The target is a gamma-glutamylcyclotransferase family protein from Bacillaceae.

Target sequence: MNKTFHVFVYGTLRQHEPNHYLLKKAKCLARQCWTYGVLYDTGFRYPAMVSGTKQRVYGELYEVNEDQLKRLDWLEGYEGEGMANEYDRIIQTVYTDSGTVQAYMYVYSPEKVTTLTEIKSGDWKCHKLSKE

Starting minibinder sequence: MKKVSKKNLLFALLDNVASGNISDLVEEIKKGDEIAMDIYIDKGIKTLKSEYGYEDLDKEELKEILRKAIEFYKEMNQ

Folding the sequences together gives this model.
């Protein structure tokens, strides 16, 4: 079975971030792209986004196979729809310079961000540089 | 009881590697096998309790998480 999937990543899975090793053999489809949502600082060394309609979260787009997707699910604590997940996996539109694509992404539910600080830029890498 | 985030475990372990890189963590465990595994997990548990507020950590569960991370790292790097 030769299924492939599109995955949008906006945090520790991005290029030069600590978990990118899980995507090293995956094809990078866009180095700069975005989706609608709001980005939050979890207070740990990683962010979380919530799906939205007005603000943008910036990231990267990858093509992955089923095994790679399972490893991403493992990292993000996604065990399935309706489970007690750390991150939920959803599909939504990602905007790239060459057009739009439906992609998986890992999100928090709104109740998990009520006490978290919003990252107004929507860009985790920019946010980390400004925290010095 | 808070379930341990794999990202928090990874960061706690990487704090005890001079480079802060997963590649160096993997190489040190590869060289030292189970002895190195035990040393890094013990250090990780200490950091998880002191910096991340975790309680009642299961050492064998954390070792299994690290073994999977190493396995995935090796598969992605040959």
């Amino acid at each position: 079975m030769n299924k492939t999937f599109h995955v949008f990543v906006y945090g520790t899975l991005r290029q030069h971030e600590p978990n990118h090793y899980l995507l090293k053999k995956a094809k990078c489809l866009a180095r700069q792209c975005w989706t609608y949502g709001v980005l939050y600082d979890t207070g740990f060394r990683y962010p979380a986004m919530v799906s939205g309609t007005k603000q943008r979260v910036y990231g990267e787009l990858y093509e992955v196979n089923e095994d790679q997707l399972k490893r991403l699910d493992w990292l993000e604590g996604y065990e399935g729809e309706g489970m007690a997940n750390e991150y939920d996996r959803i599909i939504q539109t990602v905007y790239t310079d060459s057009g739009t694509v439906q992609a998986y992404m890992y999100v928090y539910s709104p109740e998990k961000v009520t006490t978290l600080t919003e990252i107004k830029s929507g860009d985790w890498k920019c946010h980390k540089l400004s925290k010095e | 009881m808070k379930k341990v985030s794999k990202k928090n475990l990874l960061f706690a372990l990487l704090d005890n590697v001079a480079s802060g890189n997963i590649s160096d963590l993997v190489e040190e465990i590869k060289k030292g096998d189970e002895i190195a595994m035990d040393i890094y997990i013990d250090k990780g548990i200490k950091t998880l309790k002191s910096e991340y507020g975790y309680e009642d950590l299961d050492k064998e569960e954390l070792k299994e998480i690290l073994r999977k991370a190493i396995e995935f790292y090796k598969e992605m790097n040959q």

All structures here are computer models, and every binding outcome is predicted from them rather than measured.

What happens when K7N shortens a lysine in the binder's first helix?

Prediction: The variant scores below its parent, the starting design. K7 lies against target Y46 and L75 and forms a salt bridge with target E76. N7 keeps the Y46 contact and hydrogen-bonds to target N19, but loses the other two. Binder S5 also switches its hydrogen bond from target E86 to Y46. Lysine's reach and positive charge probably suit this site better, and K7 stays.

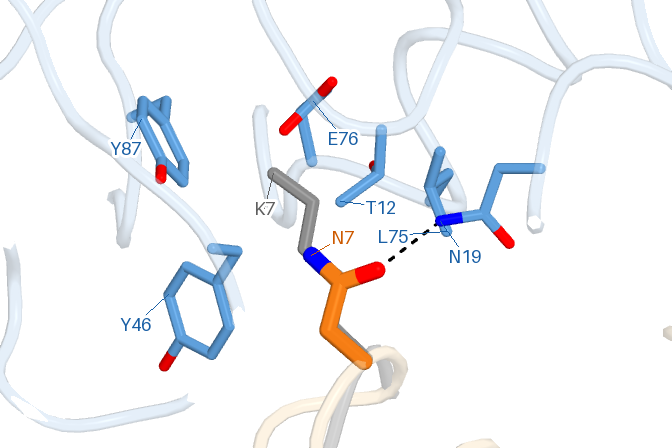
K7N near target N19, Y46, L75 and E76, with the old side chain in gray, the new one in orange and target residues in blue. Here and below, any dashes link polar atoms that lie close in one sampled model; the text follows the consensus of the predictions, so the two can differ.

How does the charge reversal K74E, in the binder's fourth helix, affect binding?

Prediction: It is predicted to improve binding, and this variant becomes the parent. Neither residue makes a lasting contact with the target. Elsewhere, binder F11 gains contact with target Y46, while binder N8 loses target F44. These shifts do not clearly explain the gain.

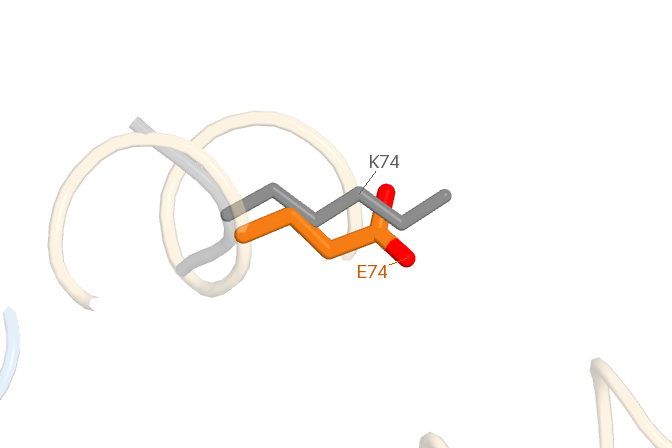
K74E, with no target residue near enough to draw.

What follows from combining N8E in the binder's first helix with F72I in its fourth?

Prediction: Predicted binding is greatly reduced. N8 rests on target Y46 and hydrogen-bonds to it, whereas E8 only rests there. I72 retains the phenylalanine's contacts with target L22, R71 and W74. Binder K6 loses its hydrogen bond to the backbone of target W74. The missing bonds may matter, but the blame cannot be divided between the mutations, and neither is kept.

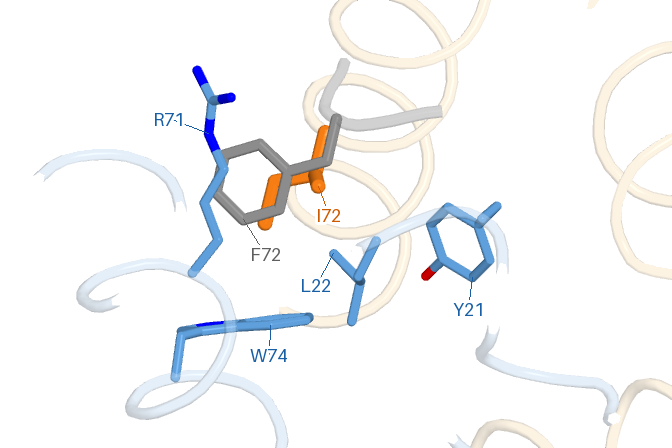
F72I beside target Y21, L22, R71 and W74.

What about N8Q, which keeps the binder's amide and adds one carbon?

Prediction: This is predicted to weaken binding sharply. Q8 preserves the hydrogen bond to target Y46 and adds contact with target F44. However, nearby binder residues lose three links: the K3 salt bridge to target E79, the S5 hydrogen bond to target E86 and the K6 bond to the target W74 backbone. A longer side chain may unseat this whole stretch, so N8 remains.

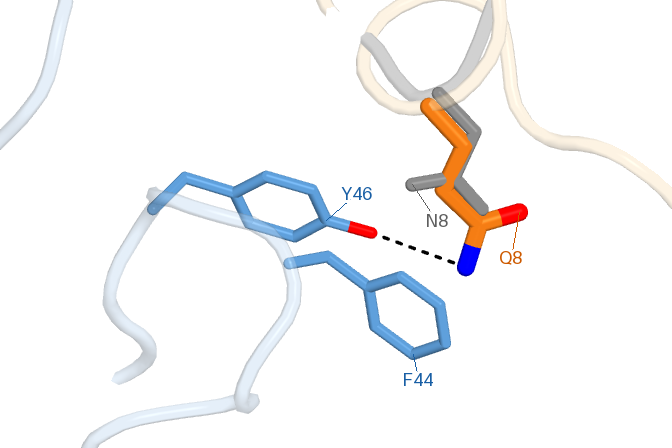
N8Q next to target F44 and Y46.

How does the binder fare with K6N and L10F together in its first helix?

Prediction: It scores far below the parent, and both mutations are dropped. N6 keeps the lysine's contact and backbone hydrogen bond with target W74 but no longer reaches target L75. L10 only grazes target N19, and F10 does little more, grazing N19 and Y21. Binder S5 loses its bond to target E86, and binder I65 leaves target W74. Looser packing around W74 and L75 is a plausible cause, though either mutation could be responsible.

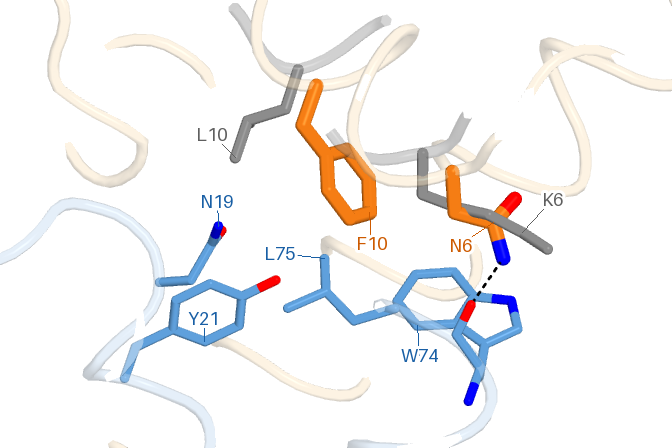
K6N and L10F with target N19, Y21, W74 and L75.

What does a tyrosine do at binder position 10, in L10Y?

Prediction: The mutation is predicted to impair binding. Where leucine hardly meets the target, tyrosine lies against target P18, N19 and Y21 and hydrogen-bonds to the P18 backbone. The added contacts do not explain the decline, although a bulky ring may be awkward to accommodate here. The parent keeps L10.

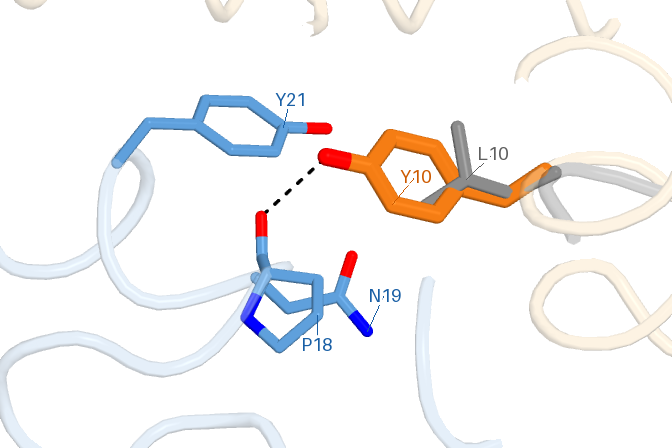
L10Y alongside target P18, N19 and Y21.

What is the effect of F72V in the binder's fourth helix?

Prediction: Predicted binding is reduced, so F72 stays. Its ring spans target L22, R71 and W74, while the smaller valine reaches only L22 and R71. Binder K6 also loses its hydrogen bond to the target W74 backbone, as it does in the variant containing F72I. A large aromatic side chain probably helps seat the binder against this tryptophan.

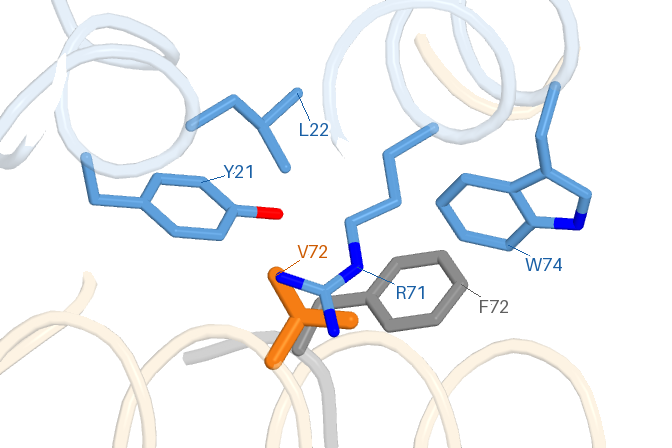
F72V among target Y21, L22, R71 and W74.

How do Y73L and E75Y, both in the binder's fourth helix, perform together?

Prediction: The pair is predicted to weaken binding greatly and is discarded. L73 still touches target Y21. Y75 keeps the backbone hydrogen bond to target K25 and lies against K25 and R71, but cannot form the glutamate's salt bridge with R71. Binder N8 gains target F44, while binder F11 loses target Y46 and binder M76 loses target Y21. The lost charge pair may contribute, but neither mutation is tested alone.

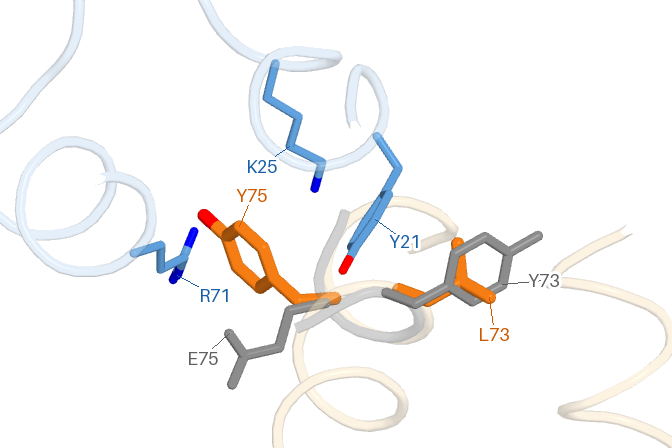
E75Y and Y73L near target Y21, K25 and R71.

What comes of pairing N8R with M76F, near the end of the binder's fourth helix?

Prediction: This variant scores well below the parent and is not kept. R8 still hydrogen-bonds to target Y46, but its packing moves from Y46 to target F44. M76 contacts target Y21, L22 and K25, whereas F76 contacts L22, Q68 and R71. Binder K6 again loses its bond to the target W74 backbone. The result fits a preference for a short residue at position 8, though M76F may share the cost.

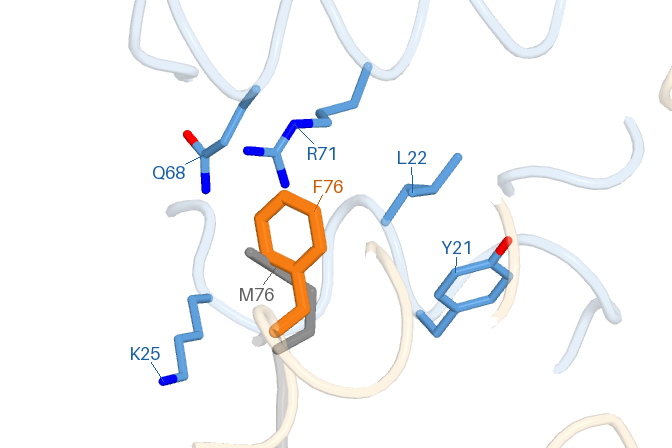
M76F with target Y21, L22, K25, Q68 and R71.

How does binding respond to N16H in the binder's first helix and E51K in its third?

Prediction: Predicted binding is improved, and both mutations pass into the new parent. Position 16 has no stable target contact before or after, and position 51 only brushes target F44 in either form. The contacts offer no explanation, and neither mutation can be credited separately.

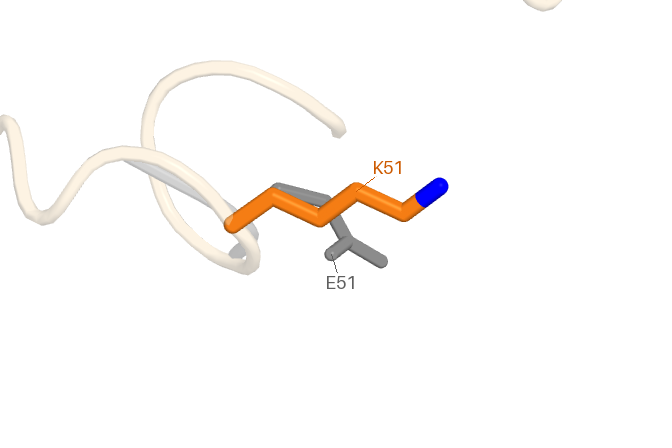
E51K, with no target residue close enough to appear.

What happens with K30V in the binder's second helix together with M76A?

Prediction: The combination is predicted to strengthen binding and becomes the parent. Neither K30 nor V30 engages the target consistently. M76 lies against target Y21, L22, K25 and R71, while A76 only skims Y21, K24 and K25. The methionine's packing thus appears dispensable in this setting. Alanine favors helices and may relieve crowding, but the gain could equally come from K30V.

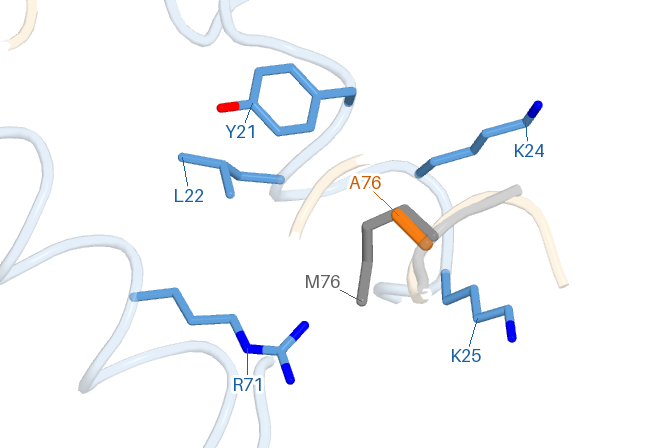
M76A beside target Y21, L22, K24, K25 and R71.

What do A69V and E75P do in the binder's fourth helix?

Prediction: Together they are predicted to impair binding, and the parent stands. Position 69 remains in marginal contact with target Y21 and W74. P75 loses both the glutamate's salt bridge to target R71 and its backbone hydrogen bond to target K25, which it now just brushes. Proline has no charge and can distort a helix, making it a likely contributor, although A69V cannot be ruled out.

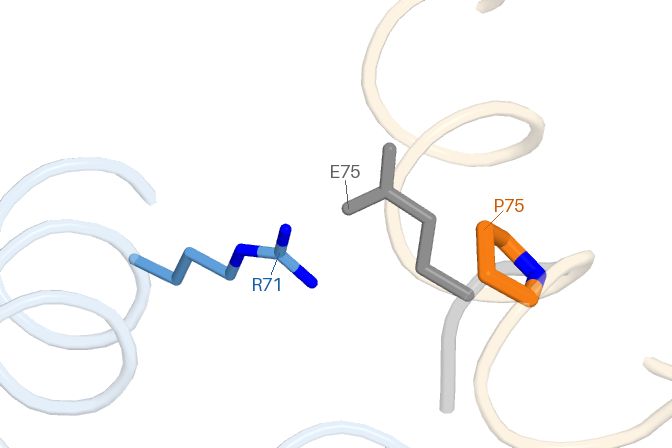
E75P near target R71.

How does the nonpolar substitution N8M fare in the binder's first helix?

Prediction: Predicted binding falls steeply, and N8 is retained. Methionine gives up both the hydrogen bond and the packing with target Y46, settling against target F44. Binder S5 switches from target E86 to Y46, binder K3 loses its salt bridge to target E79, and binder F72 loses target L22. Glutamate, glutamine, arginine and methionine are all longer than asparagine, which suggests that length matters here as well as hydrogen bonding.

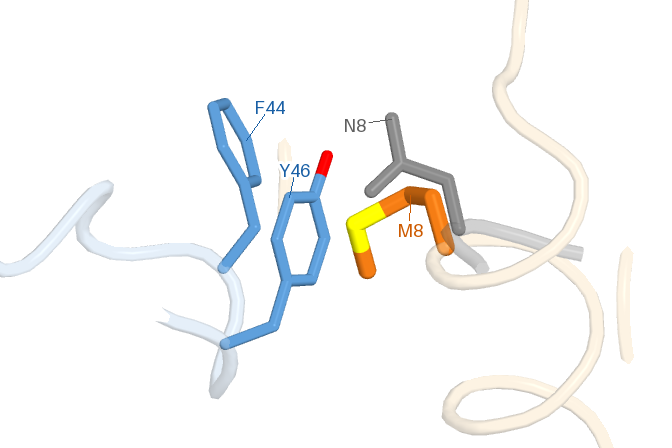
N8M by target F44 and Y46.

What is the result of placing K6L and F11P in the binder's first helix?

Prediction: The variant scores far below the parent and is set aside. L6 still lies against target W74 and L75, but its side chain cannot hydrogen-bond to the W74 backbone. F11 covers target T12, P18, R45 and Y46, of which P11 keeps only R45. Binder K7 gains target Y87, while binder S5 loses target E86. Lost packing, lost hydrogen bonds and proline's strain on the helix could all contribute.

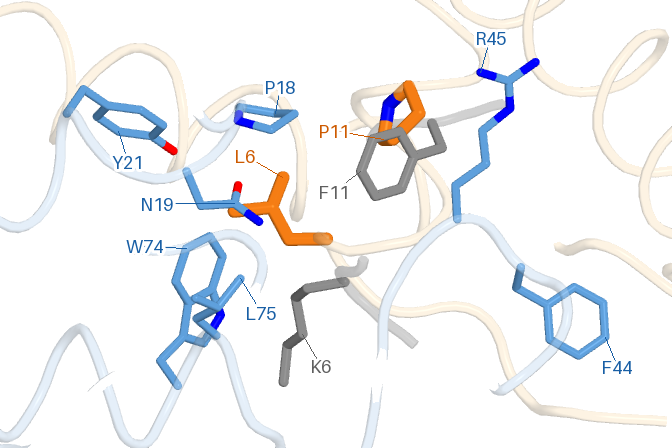
K6L and F11P with target P18, F44, R45, W74 and L75.

What if the binder carries F11I, exchanging the ring for a branched side chain?

Prediction: A large drop in binding is predicted, so F11 stays. I11 keeps target P18, R45 and Y46 but misses target T12. Binder N8 loses its hydrogen bond to target Y46, binder K3 its salt bridge to target E79, and binder K6 its contact with target L75. In exchange, binder K2 and N8 touch target F44, and binder S5 bonds to Y46. The broad, flat ring probably positions this region in a way that hydrophobicity alone cannot.

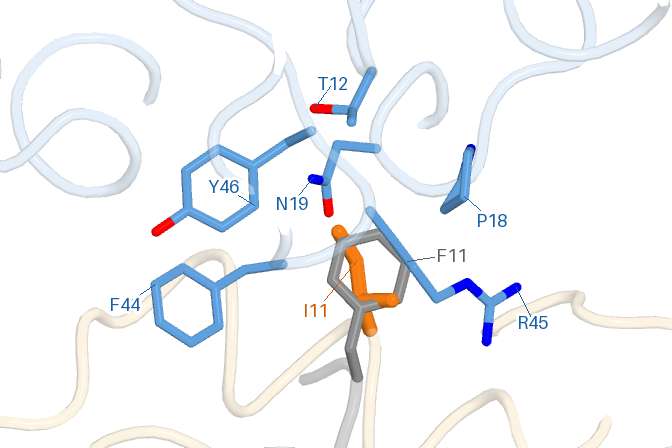
F11I among target T12, P18, R45 and Y46.

How do L10E in the binder's first helix and K68Y in its fourth affect the complex?

Prediction: The pair scores far below the parent and is not adopted. In the parent, L10 lightly touches target P18 and N19, and K68 lies against target W74. The variant cannot be placed reliably on the target, so its contacts are unknown and the loss cannot be traced to either mutation.

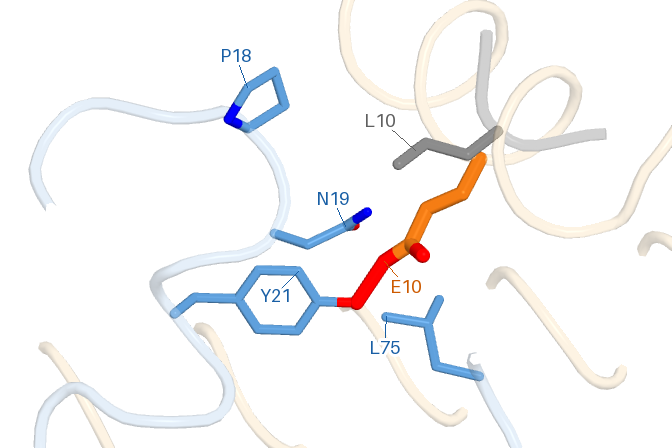
L10E near target P18, N19, Y21 and L75.

The best design overall carries N16H, K30V, E51K, K74E and M76A. It scores far above the starting design, and its interface is modeled with confidence.

Final sequence: MKKVSKKNLLFALLDHVASGNISDLVEEIVKGDEIAMDIYIDKGIKTLKSKYGYEDLDKEELKEILRKAIEFYEEANQ

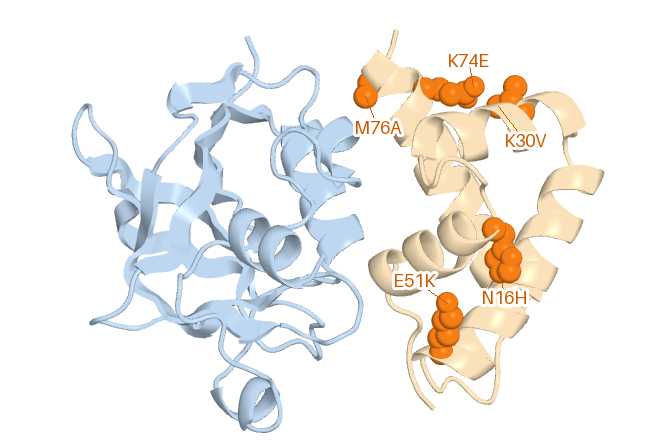
The final complex, with the target in pale blue, the binder in pale orange and side chains that differ from the start as orange spheres.

The predictions favor a binder that holds this target mainly through its first and fourth helices. Single mutations give the clearest guidance: a long, positive K7 toward target E76, a short amide at N8 against target Y46, and aromatic rings at F11, over target T12, P18, R45 and Y46, and at F72, over target L22, R71 and W74. Paired mutations more tentatively support K6 at target W74 and L75, and an acidic E75 facing target R71.

Around these, the model retains salt bridges from binder K3 and D15 to target E79 and R45, respectively, and a hydrogen bond from binder S5 to target E86. Binder I22 and Y73 cover target Y21, binder Y52 meets target F44, and binder I65 and K68 flank target W74.

The predictions argue against longer side chains at binder position 8, aromatic rings at 10, smaller aliphatic residues at 11 or 72 and, less certainly, proline in the contacting helices. They favor preserving that core while varying positions that have little target contact or, like 76, appear able to give it up.